A nanobody at the strand edge of DecR

A methionine sits on a helix of the bacterial transcriptional activator DecR, beside an exposed strand edge, and the aromatic side chains of our starting nanobody gather around it. Any effect on binding described here, like every structure, is a model's prediction and has not been measured.

The target: MITDKIDKAILSVVQRDGRVTNQSLAEQVNLSTAPCWRRLSKLENRGVVDRYVALLNREHVGLSVMVYIHVSLNDHNANTVEVFDRFVEQSTNILECYSVSGEYDYLLRVVAVDVNALEFFLMKKLLKLEPVRSANTSFVLKQKKYSTALPI

The starting binder: QVQLVESGGGVVQPGRSLRLSCAASGSSGPLYSMGWYRQAPGKQRELVASINIESGSTNYADSVKGRFTISRDNSKNTMYLQMNSLKPEDTAVYYCYAVYTRVEGGIIINEVFYWGQGTQVTVSS

Predicted structure:
Amino acid sequence: MITDKIDKAILSVVQRDGRVTNQSLAEQVNLSTAPCWRRLSKLENRGVVDRYVALLNREHVGLSVMVYIHVSLNDHNANTVEVFDRFVEQSTNILECYSVSGEYDYLLRVVAVDVNALEFFLMKKLLKLEPVRSANTSFVLKQKKYSTALPI
Amino acid sequence: QVQLVESGGGVVQPGRSLRLSCAASGSSGPLYSMGWYRQAPGKQRELVASINIESGSTNYADSVKGRFTISRDNSKNTMYLQMNSLKPEDTAVYYCYAVYTRVEGGIIINEVFYWGQGTQVTVSS
């Protein structure tokens, strides 16, 4: 899809620094500002750059607990799956949800302010879903690596 | 894997008693607690009673305090819910649950919840 070396260089910078100025970006990729801006704009319009967001330090905003939860459902009919999917979409504490192969049906990444809040989420929200058979929660002890930069 | 099998549900008249049982089989590490939830038609699941395995401490919903008693038979790996003075408001499907935890160095590193399939309790004349 992306084969142009200059476009790859632009993307490499932008995916690590979304606040880079057009001037700084141009200097880093050895272009003048106008052609650099046009290339980036085309990449954005094509949807190669999905969106710009800030990454927050979750502990500084009070979300000190992070867990991964493997969930098994009672059955896999379309209604059961729809009920679970709606719950996930409505739950702001669920950051990621994957349908997975193997013993479990879903993998969730969940954050909470403390262990009590996590237990409330598990017992009062996830449990309320009739389709849920089991929830296997692994507590994240240390986040050793997290990167949004793709190897391009 | 763990399987939880509930039994003892049925239809009874108001003021009567029932005893629910929950048998756990299989293993997922150390058992931490067990308990009961219930779900009435059109309502959300609510906690009824729980028991901590090591300490024997119990917890009850306000709506059942003094009428329901949770207990455990360690030799059979079975938990019971004695339900006395039953009211029509107690009509629900009763679900057993179990929580297994793994602790290393005083820190919880894994927690697994399992739910039973449920047993119907109906209180009506």
């Amino acid at each position: 899809m992306i084969t142009d070396k200059i476009d790859k260089a632009i993307l490499s910078v932008v995916q690590r620094d979304g606040r880079v100025t057009n001037q700084s970006l141009a200097e880093q990729v050895n272009l003048s500002t106008a052609p650099c801006w046009r290339r980036l704009s085309k990449l954005e319009n094509r949807g190669v750059v999905d969106r710009y967001v800030a990454l927050l330090n979750r502990e500084h905003v009070g979300l000190s607990v992070m867990v991964y939860i493997h969930v098994s459902l009672n059955d896999h009919n379309a209604n059961t799956v729809e009920v679970f999917d709606r719950f996930v979409e409505q739950s702001t504490n669920i950051l990621e949800c994957y349908s997975v192969s193997g013993e479990y049906d879903y993998l969730l990444r969940v954050v909470a302010v403390d262990v009590n809040a996590l237990e409330f989420f598990l017992m009062k929200k996830l449990l309320k879903l009739e389709p849920v058979r089991s929830a296997n929660t692994s507590f994240v002890l240390k986040q050793k690596k997290y990167s949004t930069a793709l190897p391009i | 894997q763990v399987q939880l099998v509930e039994s003892g549900g049925g239809v009874v008249q108001p003021g009567r008693s029932l005893r629910l049982s929950c048998a756990a089989s299989g293993s997922s590490g150390p058992l931490y607690s067990m308990g009961w939830y219930r779900q009435a038609p059109g309502k959300q699941r609510e906690l009824v009673a729980s028991i901590n395995i090591e300490s024997g401490s119990t917890n009850y919903a306000d709506s059942v305090k003094g009428r329901f008693t949770i207990s455990r038979d360690n030799s059979k790996n079975t938990m019971y819910l004695q339900m006395n003075s039953l009211k029509p408001e107690d009509t629900a499907v009763y679900y057993c649950y179990a929580v297994y935890t793994r602790v290393e160095g005083g820190i919880i590193i894994n927690e697994v919840f399992y739910w039973g399939q449920g047993t119907q309790v109906t209180v009506s004349s």

Numbering runs sequentially along each chain, without antibody conventions. That methionine is target Met123, and the binder's CDR3 pairs backbone to backbone with the strand running from target Arg133 to Phe139. Substitutions are always in the binder, and each mutant is compared with the reference, the best design so far.

We begin in CDR3 with p.Val99Tyr and p.Glu111Met, which outperform the start in silico and become the reference. Binder Glu111 sits near the like charge of target Glu119. Methionine removes that likely repulsion, keeps the backbone pairing with target Thr137 and reaches target Phe139. Tyr99 grazes Glu119, where valine had no steady contact. Either substitution could contribute.

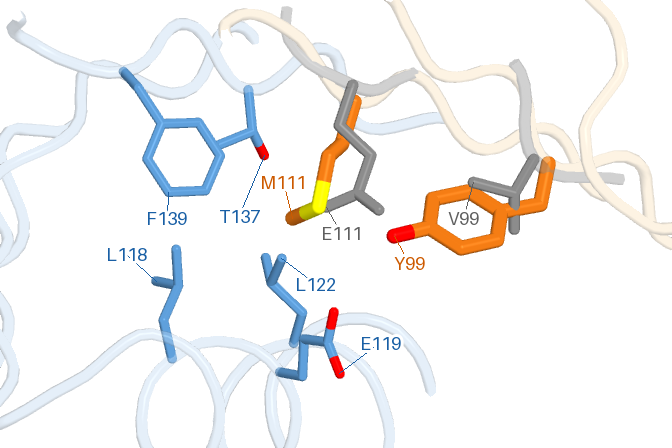
Here p.Glu111Met and p.Val99Tyr appear with target Glu119, Thr137 and Phe139, old side chains gray, new ones orange and target residues blue. Only one of the repeated predictions is pictured each time, with dashes for its possible hydrogen bonds; the text follows the consensus of the predictions, so the two can differ.

With p.Val112Ala in CDR3, predicted affinity increases, and we carry it forward. Both side chains rest against target Asn136, while binder Trp115 loses touch with target Leu127. The contacts do not explain the gain.

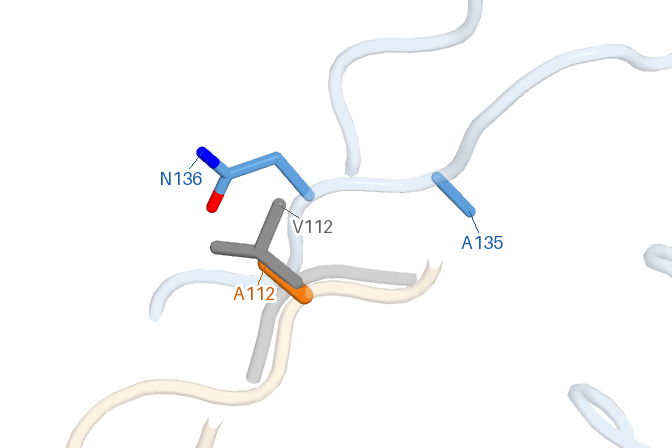
The p.Val112Ala substitution beside target Ala135 and Asn136.

The CDR3 pair p.Ile109Ser and p.Phe113Ile is predicted to destabilize the complex greatly. Serine keeps the backbone pairing but gives up isoleucine's contact with target Leu141. Ile113 still touches target Met123 and Leu127, though it may fill the space less well than a ring.

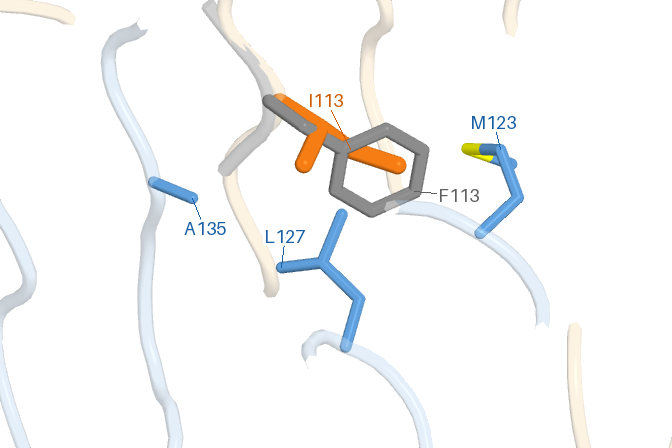
The p.Phe113Ile substitution with target Met123, Leu127 and Ala135.

Combining p.Ser28Thr in CDR1 with p.Ile108Val and p.Asn110Gln, the predicted effect is negative. Position 28 still brushes target Asn136, and valine still meets target Phe139. Glutamine keeps asparagine's hydrogen bond to Asn136 but loses the one to the target Thr137 backbone.

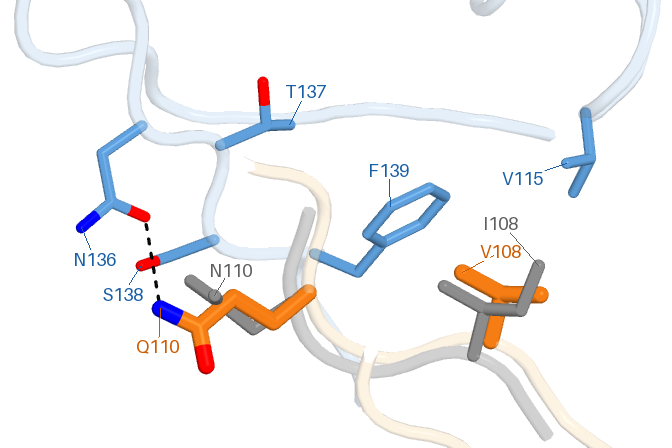
Substitutions p.Asn110Gln and p.Ile108Val near target Val115, Asn136 and Phe139.

On its own, p.Asn110Gln underperforms in silico. The same bond to target Thr137 disappears, suggesting that an extra methylene carries the amide out of position.

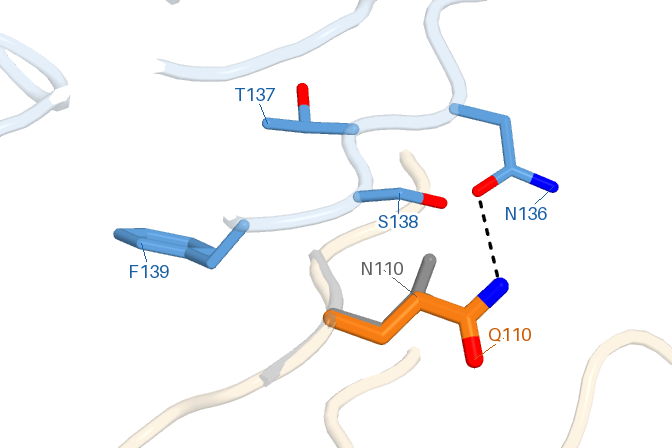
The p.Asn110Gln substitution along target Asn136 to Phe139.

Next, p.Ser28Thr and p.Tyr32Lys in CDR1, with p.Thr101Val in CDR3, are predicted to improve binding, giving a new reference. Thr28 still brushes target Asn136, and position 101 makes no steady contact either way. Lys32, unlike tyrosine, just reaches target Glu119, perhaps offering favorable charge. Binder Tyr99 settles against Glu119 and Phe113 against target Leu122, while Ile109 loosens from the strand. No single substitution can claim the gain.

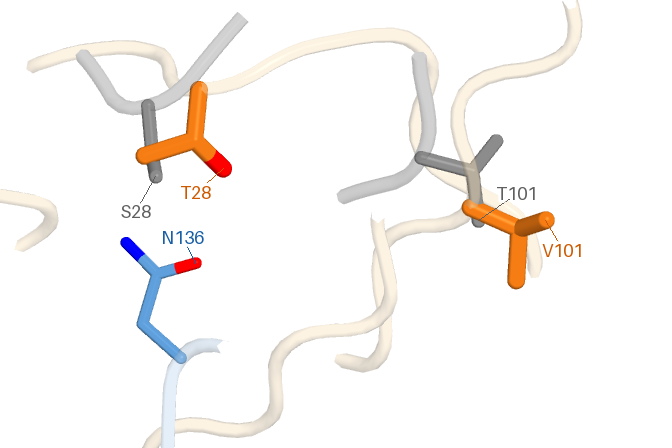
Substitutions p.Ser28Thr and p.Thr101Val, shown with target Asn136.

For p.Ile109Thr, p.Ala112Ile and p.Tyr114Lys, all in CDR3, predicted affinity decreases sharply. Threonine restores backbone pairing with target Phe139, and Ile112 still meets target Asn136. Lysine keeps tyrosine's contact with target Ser134 but brings positive charge near target Arg133. That repulsion may hurt, as may renewed bulk at 112.

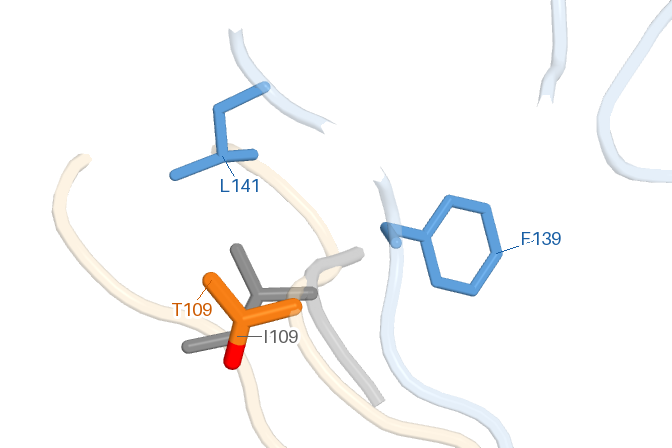
The p.Ile109Thr substitution near target Phe139 and Leu141.

A mutant carrying p.Thr28Ser, p.Tyr99Pro and p.Met111Trp underperforms severely in silico. It yields no reliable bound structure, so new contacts cannot be read. In the reference, Tyr99 hydrogen-bonds to target Glu119, and Met111 nestles among target Glu119, Leu122 and Phe139. Proline may distort the loop, and tryptophan may be too large.

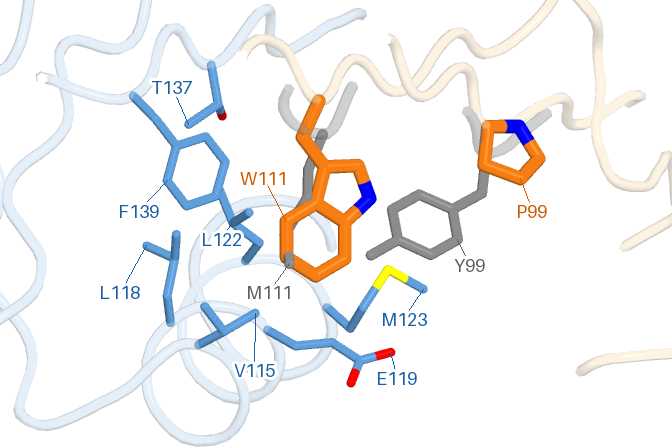
Substitutions p.Met111Trp and p.Tyr99Pro with target Glu119, Leu122, Met123 and Phe139.

Together, p.Ile109Val and p.Phe113Met are predicted to impair binding. Valine regains the backbone pairing and the contact with target Leu141. However, binder Phe113 occupies a largely hydrophobic pocket of target Leu122, Met123, Leu126, Leu127, Val132, Ser134 and Ala135, and methionine lies against only Met123 and Leu127. Poorer filling probably outweighs the gain.

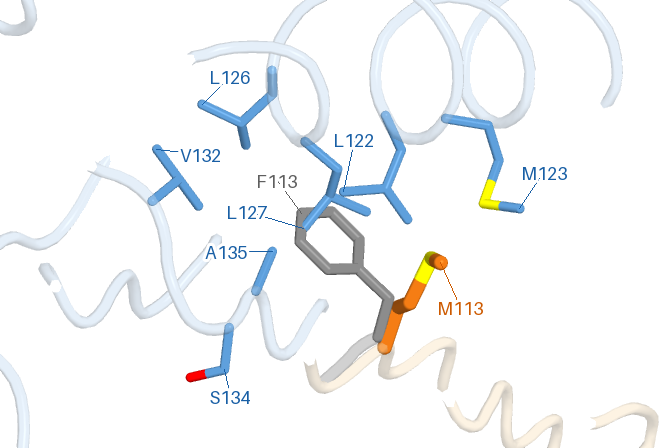
The p.Phe113Met substitution amid target Leu122, Met123, Leu126, Leu127 and Val132.

The predicted effect of p.Tyr99Phe with p.Phe113Tyr is strongly negative. Removing the hydroxyl at 99 costs the hydrogen bond to target Glu119. Adding one at 113 presents a polar group to a greasy pocket, and contact with target Leu126 and Val132 disappears. Both could matter.

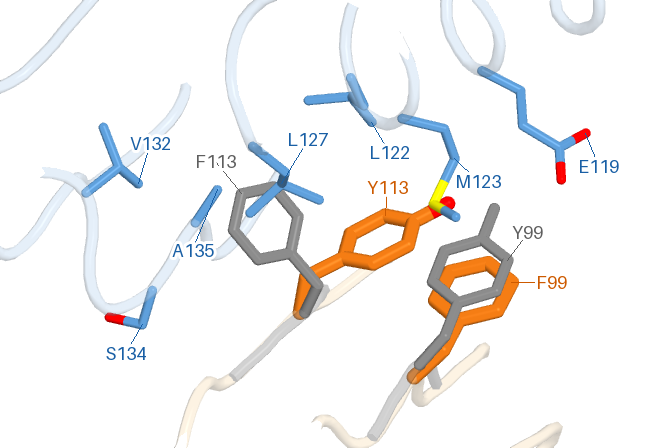
Substitutions p.Phe113Tyr and p.Tyr99Phe with target Glu119, Leu122, Met123 and Leu127.

Now take p.Tyr99Arg, p.Asn110Phe and p.Tyr114Phe, where predicted affinity decreases steeply. Arginine forms a salt bridge with target Glu119 but abandons the ring's contact with target Met123. Phe110 only skims the strand, lacking asparagine's hydrogen bonds, while Phe114 still meets target Ser134. The salt bridge apparently cannot repay the losses.

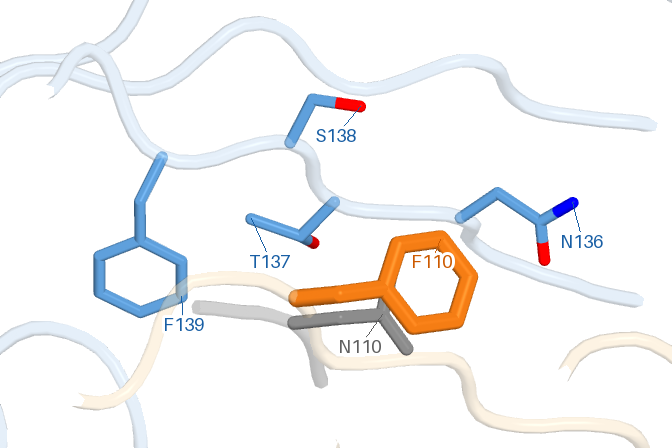
The p.Asn110Phe substitution along target Asn136 to Phe139.

Tried against the present reference, p.Asn110Gln leaves predicted binding essentially unchanged and is not kept. The bond to target Thr137 goes again, but binder Ile109 regains backbone pairing with target Phe139. This may compensate, so glutamine's cost seems to depend on context.

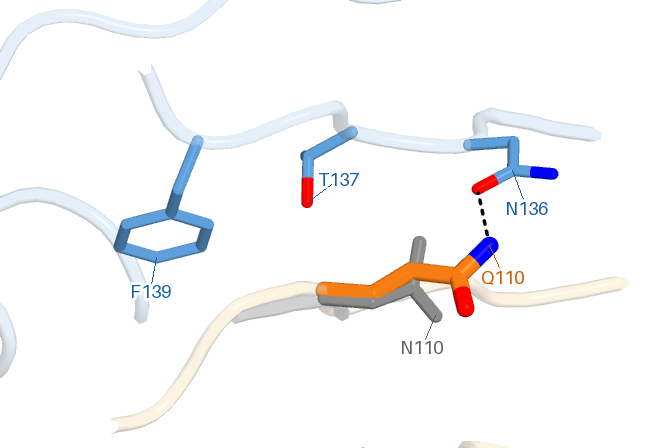
The p.Asn110Gln substitution with target Asn136, Thr137 and Phe139.

Pairing p.Thr28His with p.Phe113Arg is predicted to impair binding severely. Histidine, like threonine, only grazes target Asn136. Arginine makes a salt bridge with target Glu119 but vacates much of the pocket, and binder Tyr99 no longer lies against Glu119 or target Met123. Charge seems a poor exchange for that hydrophobic fit.

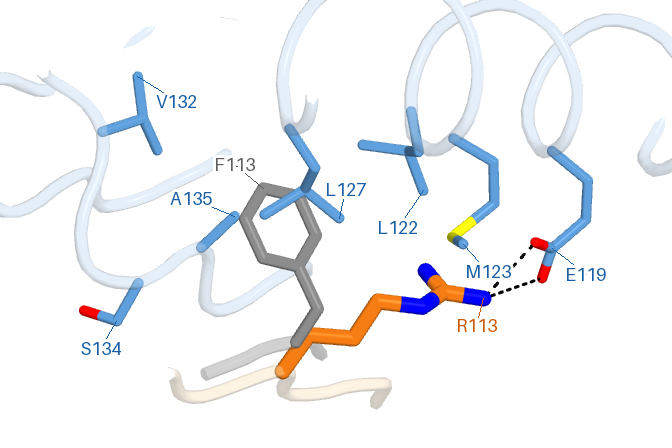
The p.Phe113Arg substitution with target Glu119, Met123 and Leu127.

The mutant with p.Tyr99Phe and p.Ala112Val underperforms by a wide margin in silico. The hydrogen bond to target Glu119 is lost, and binder Met111 pulls away from Glu119 and target Leu122. Valine touches target Asn136 as alanine does, but reverses an earlier favorable substitution, so the missing hydroxyl may be only part of the cause.

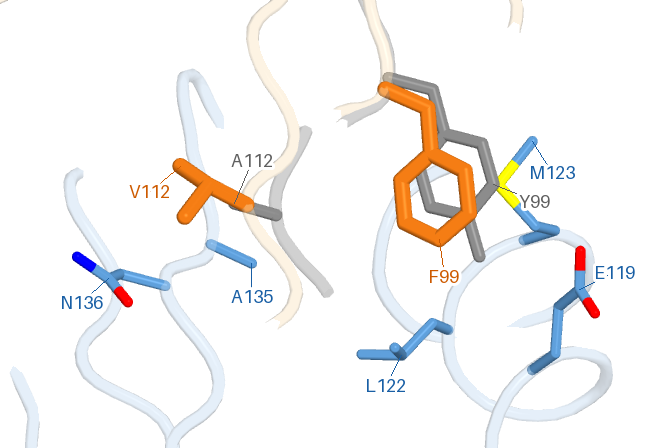
Substitutions p.Tyr99Phe and p.Ala112Val with target Glu119, Met123 and Asn136.

Introducing p.Asn110Tyr and p.Phe113Met is predicted to destabilize the complex markedly. Tyrosine lies against target Asn136 and hydrogen-bonds to it, but loses the bond to target Thr137. Methionine again leaves much of phenylalanine's pocket untouched.

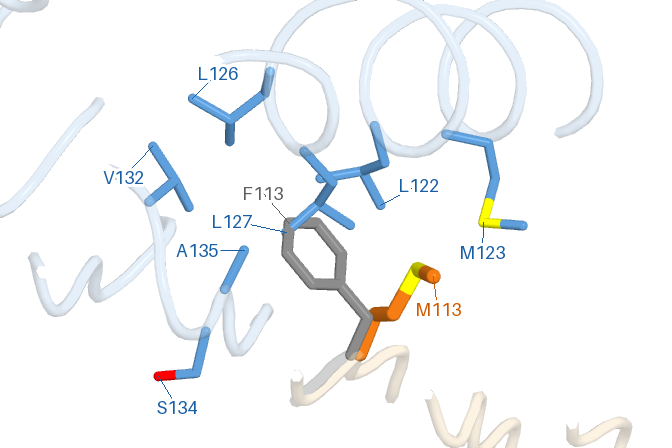
The p.Phe113Met substitution with target Leu122, Met123, Leu126, Leu127 and Val132.

The best design therefore carries p.Ser28Thr, p.Tyr32Lys, p.Val99Tyr, p.Thr101Val, p.Glu111Met and p.Val112Ala. It far outperforms the start in silico, with a confidently modelled interface.

Its sequence: QVQLVESGGGVVQPGRSLRLSCAASGSTGPLKSMGWYRQAPGKQRELVASINIESGSTNYADSVKGRFTISRDNSKNTMYLQMNSLKPEDTAVYYCYAYYVRVEGGIIINMAFYWGQGTQVTVSS

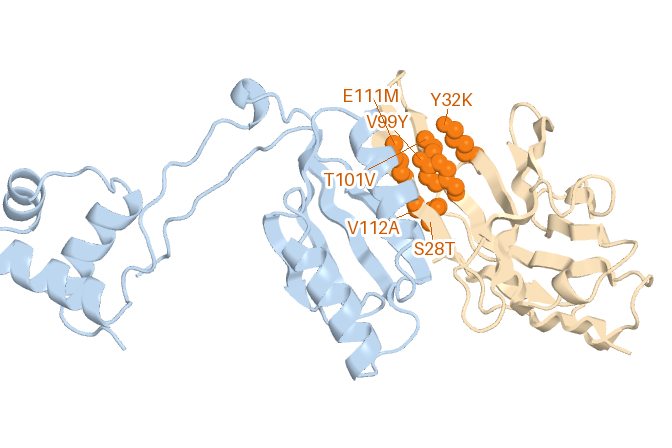
The final complex, target pale blue and binder pale orange, with side chains that differ from the start as orange spheres.

So what does DecR want? The predictions favor backbone pairing from binder positions 111, 113 and 115 to target Thr137, Ala135 and Arg133. They favor phenylalanine at 113 in the pocket beside target Met123, methionine at 111 against target Leu122 and Phe139, and tyrosine at 99 bonding to target Glu119. Position 112 does best with alanine, and 110 with asparagine, though glutamine can be tolerated. Binder Ile108, Tyr114 and Trp115 supply flanking contacts.

The predictions argue against an acid at 111, lysine near target Arg133, bulk at 112, aromatics at 110 and replacing Phe113. Most of these were tested only in combination, so individual blame remains an inference.